# A minibinder against a Ferrimonas thioester dehydrase

The target is a thioester dehydrase from Ferrimonas.

Target sequence: MFKNVEPDWLAESQQEDQWILTLKAPANLDYFRGHFTDTPVLPGVVQIHWAIRQAQLRFAAPQQVARLEVVKFQQLLRPEEQVQLVFGPLVNNKLSFSYQQGERRFSSGRIQFVEHSE

Starting binder: MKSREELLKLHKYAQKEDKKEFKEQYKEQIKEAKENGEKATLDFDVYVDEDGDVVMELSFPIEKINQ

Folding the sequences together gives this model.
């Protein structure tokens, strides 16, 4: 069972239309167990889950994701790396995100949340 | 885990495991779309970029099905 499933959220800031979250992926995260032998790597799905959760907590994004657009997984995110999760603005229930460290890009994409009409 | 070739192989394996997990995570949305006469697909594209990094690109479109 997974018990250590949260990153260390270290800082946050807001610049114009971006929200920037600094986090560290501690080596004791359960997501590193068996993923993979001798080379722990944070799963891409976990990066997306953390982004969705933060969007819901901070921007009141809807609970359901309707689609994912142009999600790219590039460099492998390893234990103890300190990275930034950068959000663009939530517009029409669509949100861009990026996990990065300076010029290094780990993942990015756009999340389309379910649209509500009244 | 020492060679560049082994690291690229691990990278592709990690992306393949992500593909499985994304399919499971969104299987209910895919099922619901089918019941509503819509098409939902998880499209994955894997390639090597100009820096030699393996990239997995994912799209999860939902489209209305017209006859």
């Amino acid at each position: 069972m997974f018990k250590n499933v949260e990153p260390d959220w270290l800082a946050e800031s807001q610049q114009e239309d971006q929200w920037i979250l600094t986090l560290k992926a501690p080596a004791n995260l359960d997501y590193f167990r068996g993923h993979f032998t001798d080379t722990p790597v944070l799963p891409g799905v976990v990066q997306i889950h953390w982004a969705i959760r933060q969007a819901q907590l901070r921007f009141a994004a809807p609970q359901q994701v309707a689609r994912l657009e142009v999600v790219k997984f590039q460099q492998l995110l390893r234990p103890e790396e300190q990275v930034q999760l950068v959000f663009g603005p939530l517009v029409n229930n669509k949100l861009s995100f990026s996990y990065q460290q300076g010029e290094r890009r780990f993942s990015s994409g756009r999340i389309q949340f379910v649209e509500h009409s009244e | 885990m020492k060679s560049r070739e082994e690291l690229l192989k691990l990278h592709k394996y990690a992306q393949k495991e992500d593909k499985k997990e994304f399919k499971e995570q969104y299987k209910e949305q895919i099922k619901e779309a089918k019941e509503n006469g819509e098409k939902a697909t998880l499209d994955f594209d894997v390639y090597v970029d100009e820096d030699g990094d393996v990239v997995m690109e994912l799209s999860f479109p939902i489209e209305k099905i017209n006859q």

All structures and binding outcomes here are computed, and none has been measured.

## The binder helix and the target's loops

Step 1 edits the starting binder, our initial reference: H to F at position 11 and D to E at position 18. Predicted binding is essentially unchanged. Binder F11 still rests against target L76 but cannot make histidine's hydrogen bond to the target Q74 backbone. Binder E18 keeps the bond to the target G44 backbone and extends to P43 and V45, so gains and losses may cancel. The reference stays.

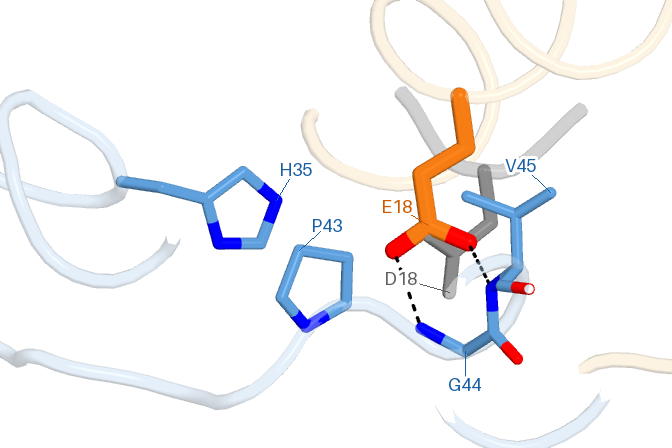
D to E at position 18 beside target H35, P43, G44 and V45, with the old side chain gray, the new one orange and the target blue. In every panel, a dashed line is a polar contact in that particular model; a bond that most other predictions lack is treated as absent in the text.

Step 2 makes L to I at position 10 and P to E at position 61. The pair is predicted to strengthen binding and becomes the reference. In the helix, binder residue 10 trades target F36 and T39 for L76. In the strand, binder E61 forms a salt bridge with target R67, which proline only grazed, and binder I62 gains a backbone hydrogen bond to target A66. Removing proline may help the strand lie along the target, though neither edit is isolated.

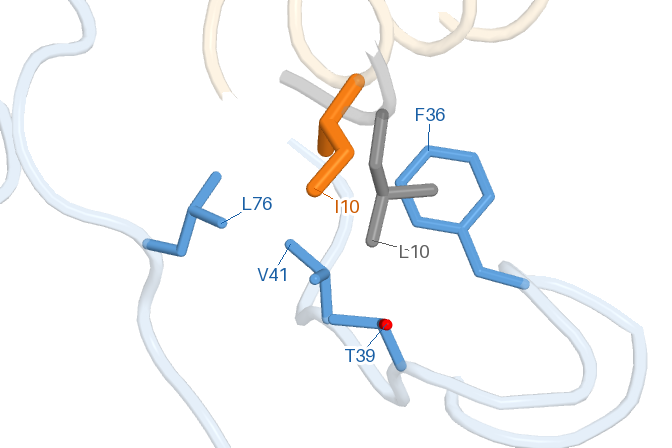
L to I at position 10, with target F36, T39, V41 and L76.

Step 3 tries E to L at position 21 and E to P at position 61. The predicted effect is negative, and both are dropped. Binder L21 lies against target P43 and V45 but gives up glutamate's hydrogen bond to target H35. Restoring proline removes the salt bridge to target R67. Either loss could matter.

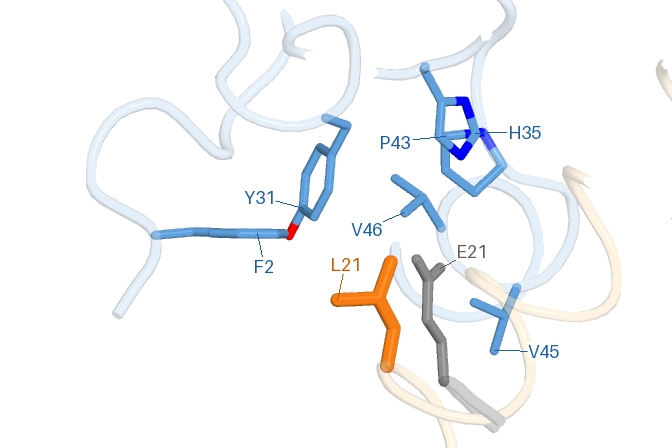
E to L at position 21, with target H35, P43, V45 and V46 among the residues shown.

In step 4, I to M at position 10 and I to V at position 62 are predicted to weaken binding, so the reference holds. Binder M10 leaves target L76 for F36 and T39, where the original leucine sat, while binder V62 keeps the backbone bond to target A66. Together with step 2, this hints that position 10 is better spent on target L76, although the smaller valine may also cost something.

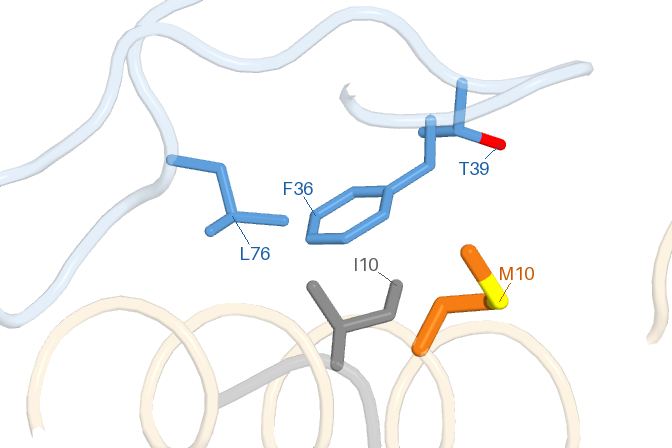
I to M at position 10, with target F36, T39 and L76.

Step 5 brings H to Y at position 11 and A to L at position 14. This is predicted to be helpful, and both edits are kept. Histidine reached target Q74 and L76; binder Y11 also meets F73 and hydrogen-bonds to the backbone from Q74 to L76. Unlike phenylalanine, it offers a hydroxyl as well as a ring. Binder L14 reaches target V41, where alanine touched F36, plausibly filling more nonpolar space.

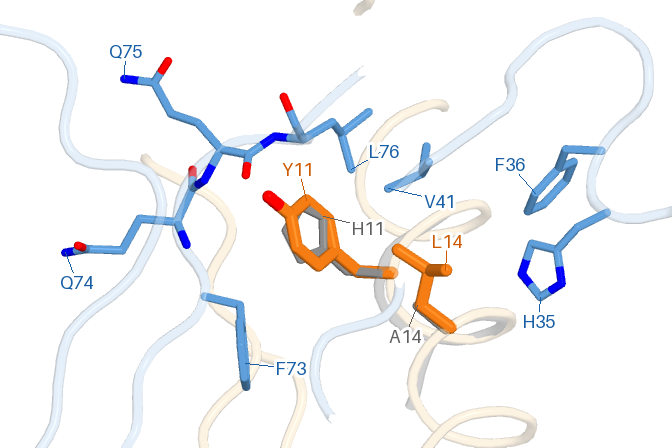
H to Y at position 11 and A to L at position 14, with target F36, V41 and F73 to L76.

## Where helix and strand flank target V45 and F73

Step 6 tests F to Y at position 22 and M to Y at position 56. The combination is predicted to be harmful and is discarded. Binder Y22 still touches target V45 and L68, and binder Y56 still pairs with target F73. However, the binder strand loses contact with target V71 and Q74. The added bulk may crowd it, and a hydroxyl may sit poorly among these nonpolar residues.

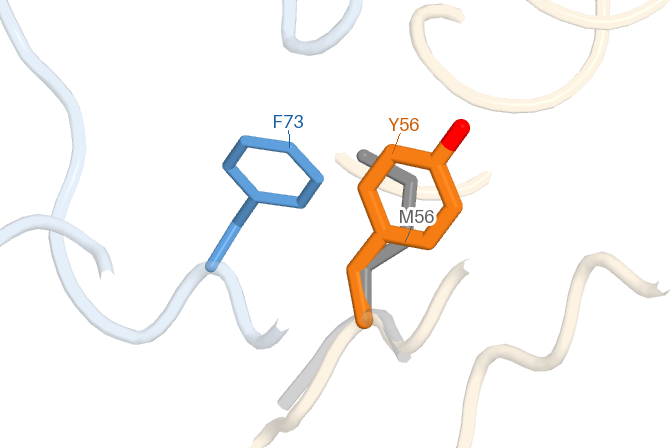
M to Y at position 56, with target F73.

Step 7 combines K to Q at position 2 with D to E at position 18. Predicted binding weakens, leaving the reference in place. Binder residue 2 merely brushes the target, at T39 before and R78 after. Binder E18 keeps the hydrogen bonds that aspartate now makes to the target G44 and V45 backbone but fits less closely against them, and binder L58 loses target I48 and L68. As in step 1, the longer acid shows no clear advantage.

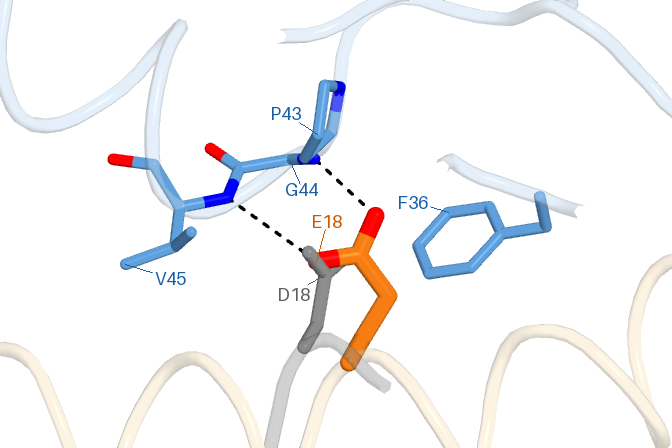
D to E at position 18, with target F36, P43, G44 and V45.

Step 8 pairs E to L at position 21 with S to D at position 59. The predicted effect is positive, giving a new reference. Glutamate was by now only skimming target V45, whereas binder L21 covers both P43 and V45, a nonpolar patch suited to leucine. Binder D59 hydrogen-bonds to the target V70 backbone, where serine only grazed L68. Since L21 also appeared in step 3, that setback may have come from the proline, or from the hydrogen bond to target H35 that glutamate then held.

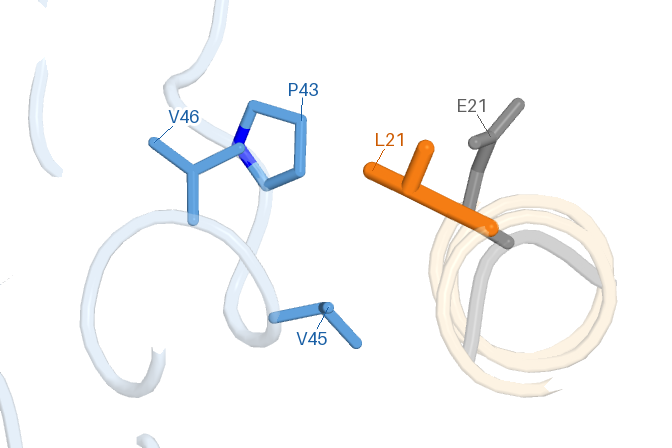
E to L at position 21, with target P43, V45 and V46.

## Along the helix, from target F36 to V65

Step 9 introduces Y to K at position 13 and D to E at position 45. It is predicted to be harmless but no better, so neither edit is retained. Binder K13 keeps tyrosine's contact with target F36 and loses its hydrogen bond to the G34 backbone, which suggests that bond is dispensable. Neither acid at binder position 45 steadily touches the target.

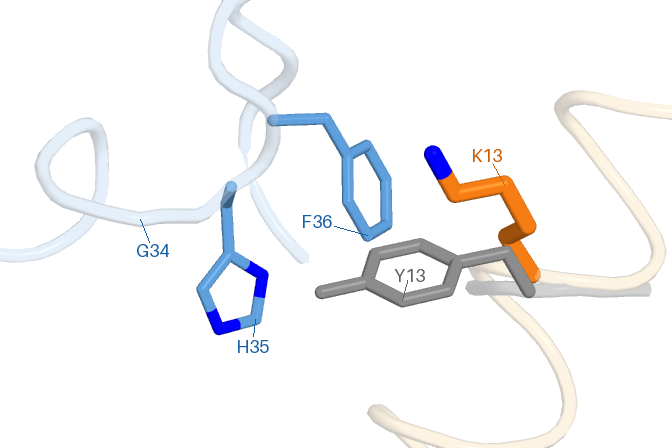
Y to K at position 13, with target G34, H35 and F36.

In step 10, Q to A at position 29 and Y to Q at position 47 are predicted to weaken binding greatly, and are rejected. Binder Q29 lay against target Q64 and hydrogen-bonded to the V65 backbone, a bond alanine cannot make. Binder residue 47 loses only a faint contact with target K72. The whole binder shifts, perhaps because the helix has lost an anchor, though the tyrosine may also have supported the binder's fold.

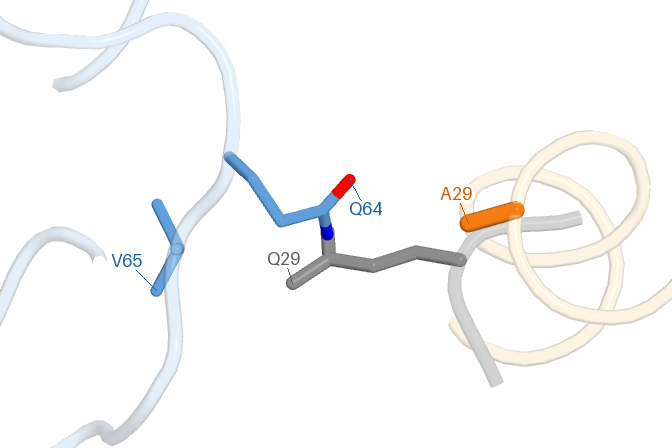
Q to A at position 29, with target Q64 and V65.

Step 11 makes Y to T at position 13 and Y to L at position 26. The predicted effect is negative, and the reference stands. Binder T13 keeps target F36 and loses the G34 bond, just as lysine did without apparent cost. Binder L26 loses tyrosine's light contact with target I48 and I52, and nearby binder Q29 slips off target Q64. Position 26 is therefore a plausible cause, but is not isolated.

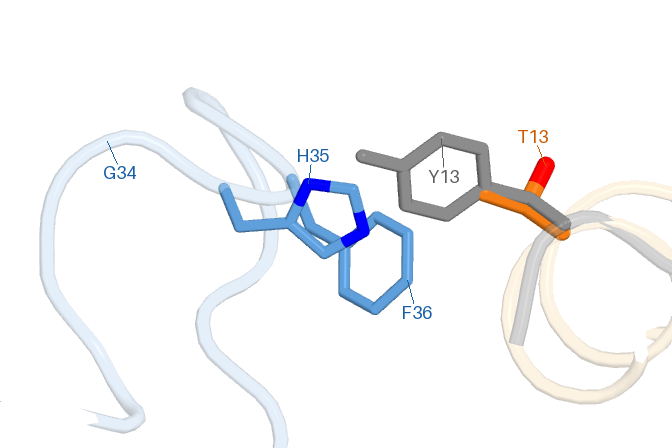
Y to T at position 13, with target G34, H35 and F36.

Step 12 takes Y to K at position 13 together with F to L at position 22. Binding is predicted to strengthen, and both edits carry forward. Binder K13 again keeps target F36 without the G34 bond. Binder L22 holds target V45 but releases L68, while binder L58 regains target V71 and binder Y11 regains its bond to the target L76 backbone. Given the neutral step 9, leucine is the likelier contributor. A smaller side chain may let helix and strand settle, consistent with the poorer result for tyrosine here.

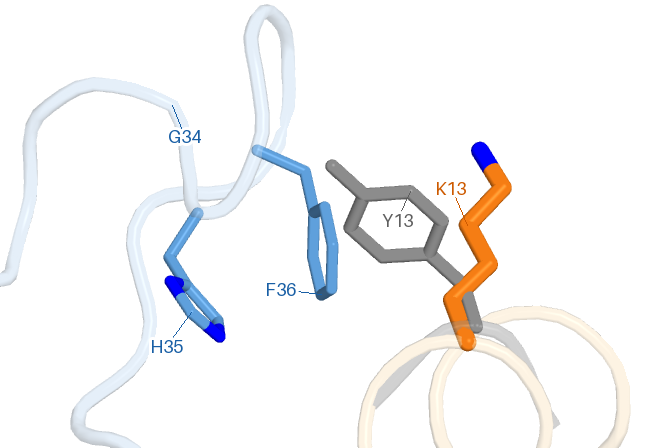
Y to K at position 13, with target G34, H35 and F36.

## The strand beside target R67 to V70

Step 13 tries Q to S at position 29 and D to H at position 59. They are predicted to be very harmful and are not kept. Binder S29, apparently too short, loses the bond to the target V65 backbone. Binder H59 bonds to the backbone of target L68 instead of V70, and binder I62 and E63 lose contacts with target A66. Both helix and strand seem to loosen.

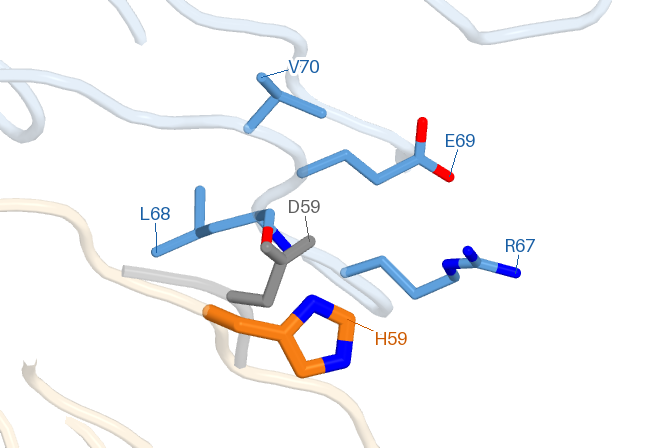
D to H at position 59, with target R67, L68, E69 and V70.

Step 14 applies K to W at position 2 and D to Y at position 59. The predicted effect is strongly negative, so the reference remains. Binder W2 adds target L76 to lysine's contact with T39. Binder Y59 leans against target R67 but loses the V70 backbone bond, and binder Q29 loses its bond to target V65. As with histidine, a ring seems a poor substitute for the small acid, though both were tested alongside other edits.

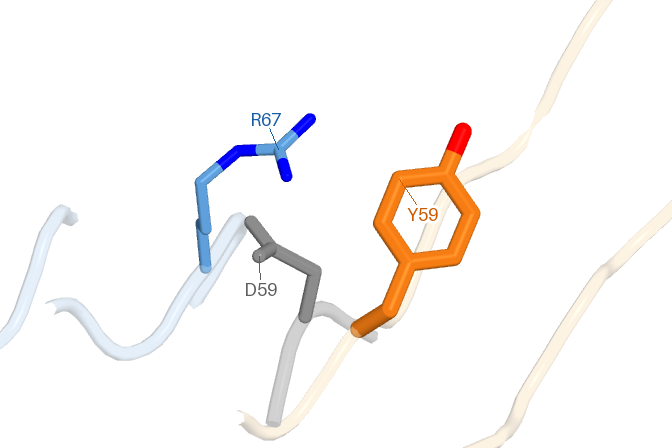
D to Y at position 59 beside target R67, with the old binder laid onto the new pose.

## The binder's N-terminus and the surface around target P43

Step 15 makes K to E at position 2 and E to V at position 17. These edits are predicted to strengthen binding and enter the reference. Binder E2 exchanges lysine's contact with target T39 for a salt bridge to R78, a charge pairing unavailable to lysine, glutamine or tryptophan. Binder V17 nestles against target H35, F36 and P43, where glutamate only brushed H35. Both changes suit their surroundings, and their shares cannot be separated.

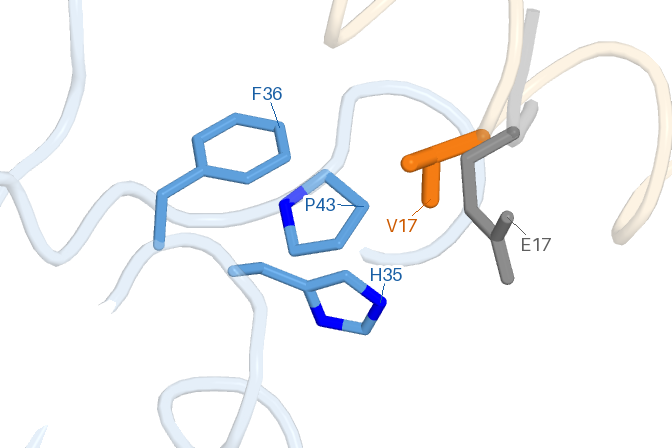
E to V at position 17, with target H35, F36 and P43.

Step 16 tests D to F at position 18 and E to T at position 63. Predicted binding falls sharply, and both are dropped. Binder F18 reaches target I48 and F73 but forfeits the hydrogen bonds to the G44 and V45 backbone. These residues begin a target helix, where exposed amide groups typically welcome a carboxylate. Binder T63 keeps the backbone pairing with target A66 but loses the bond to H116. The added nonpolar contact apparently cannot repay these polar losses.

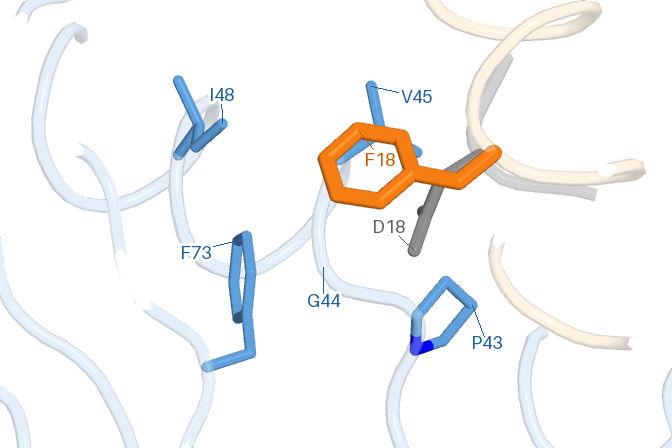
D to F at position 18, with target P43, G44, V45, I48 and F73.

## What the target wants from a binder

The best design is the reference from step 15, predicted to bind far more strongly than the start, with a confidently modelled interface.

Final binder: MESREELLKIYKKLQKVDKKLLKEQYKEQIKEAKENGEKATLDFDVYVDEDGDVVMELDFEIEKINQ

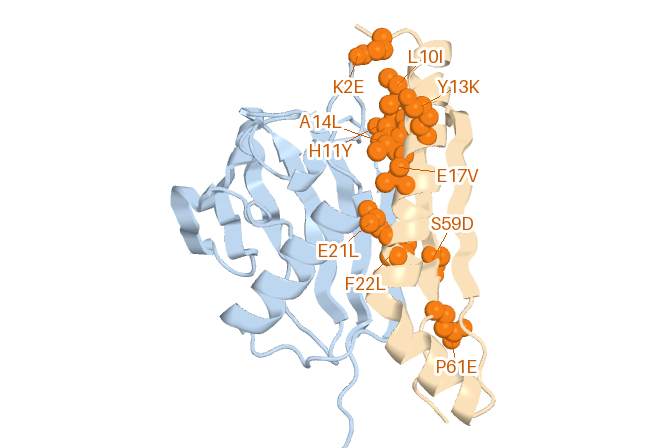
The final complex, with the target pale blue, the binder pale orange and side chains that differ from the start as orange spheres.

The predictions favor a binder helix with aliphatic side chains at positions 10, 14, 17, 21 and 22, covering target L76, F36, V41, P43 and V45. They also favor polar groups aimed at the target's backbone: binder Y11 at target Q75 and L76, binder D18 at target G44 and V45, and binder Q29 at target V65.

Binder residues 56 to 63 pair with the target's backbone between F73 and A66, with binder M56, L58 and F60 supplying nonpolar contact. Acids suit the target's arginines: binder E2 meets target R78, and in the final model binder D59, rather than E61, bridges to target R67.

Although edits always came in pairs, the predictions argue against proline at binder position 61, short side chains at 29, and rings at 18, 22, 56 or 59. Above all, they disfavor giving up the hydrogen bonds made by the side chains of binder D18, Q29 and D59, even in exchange for more nonpolar contact.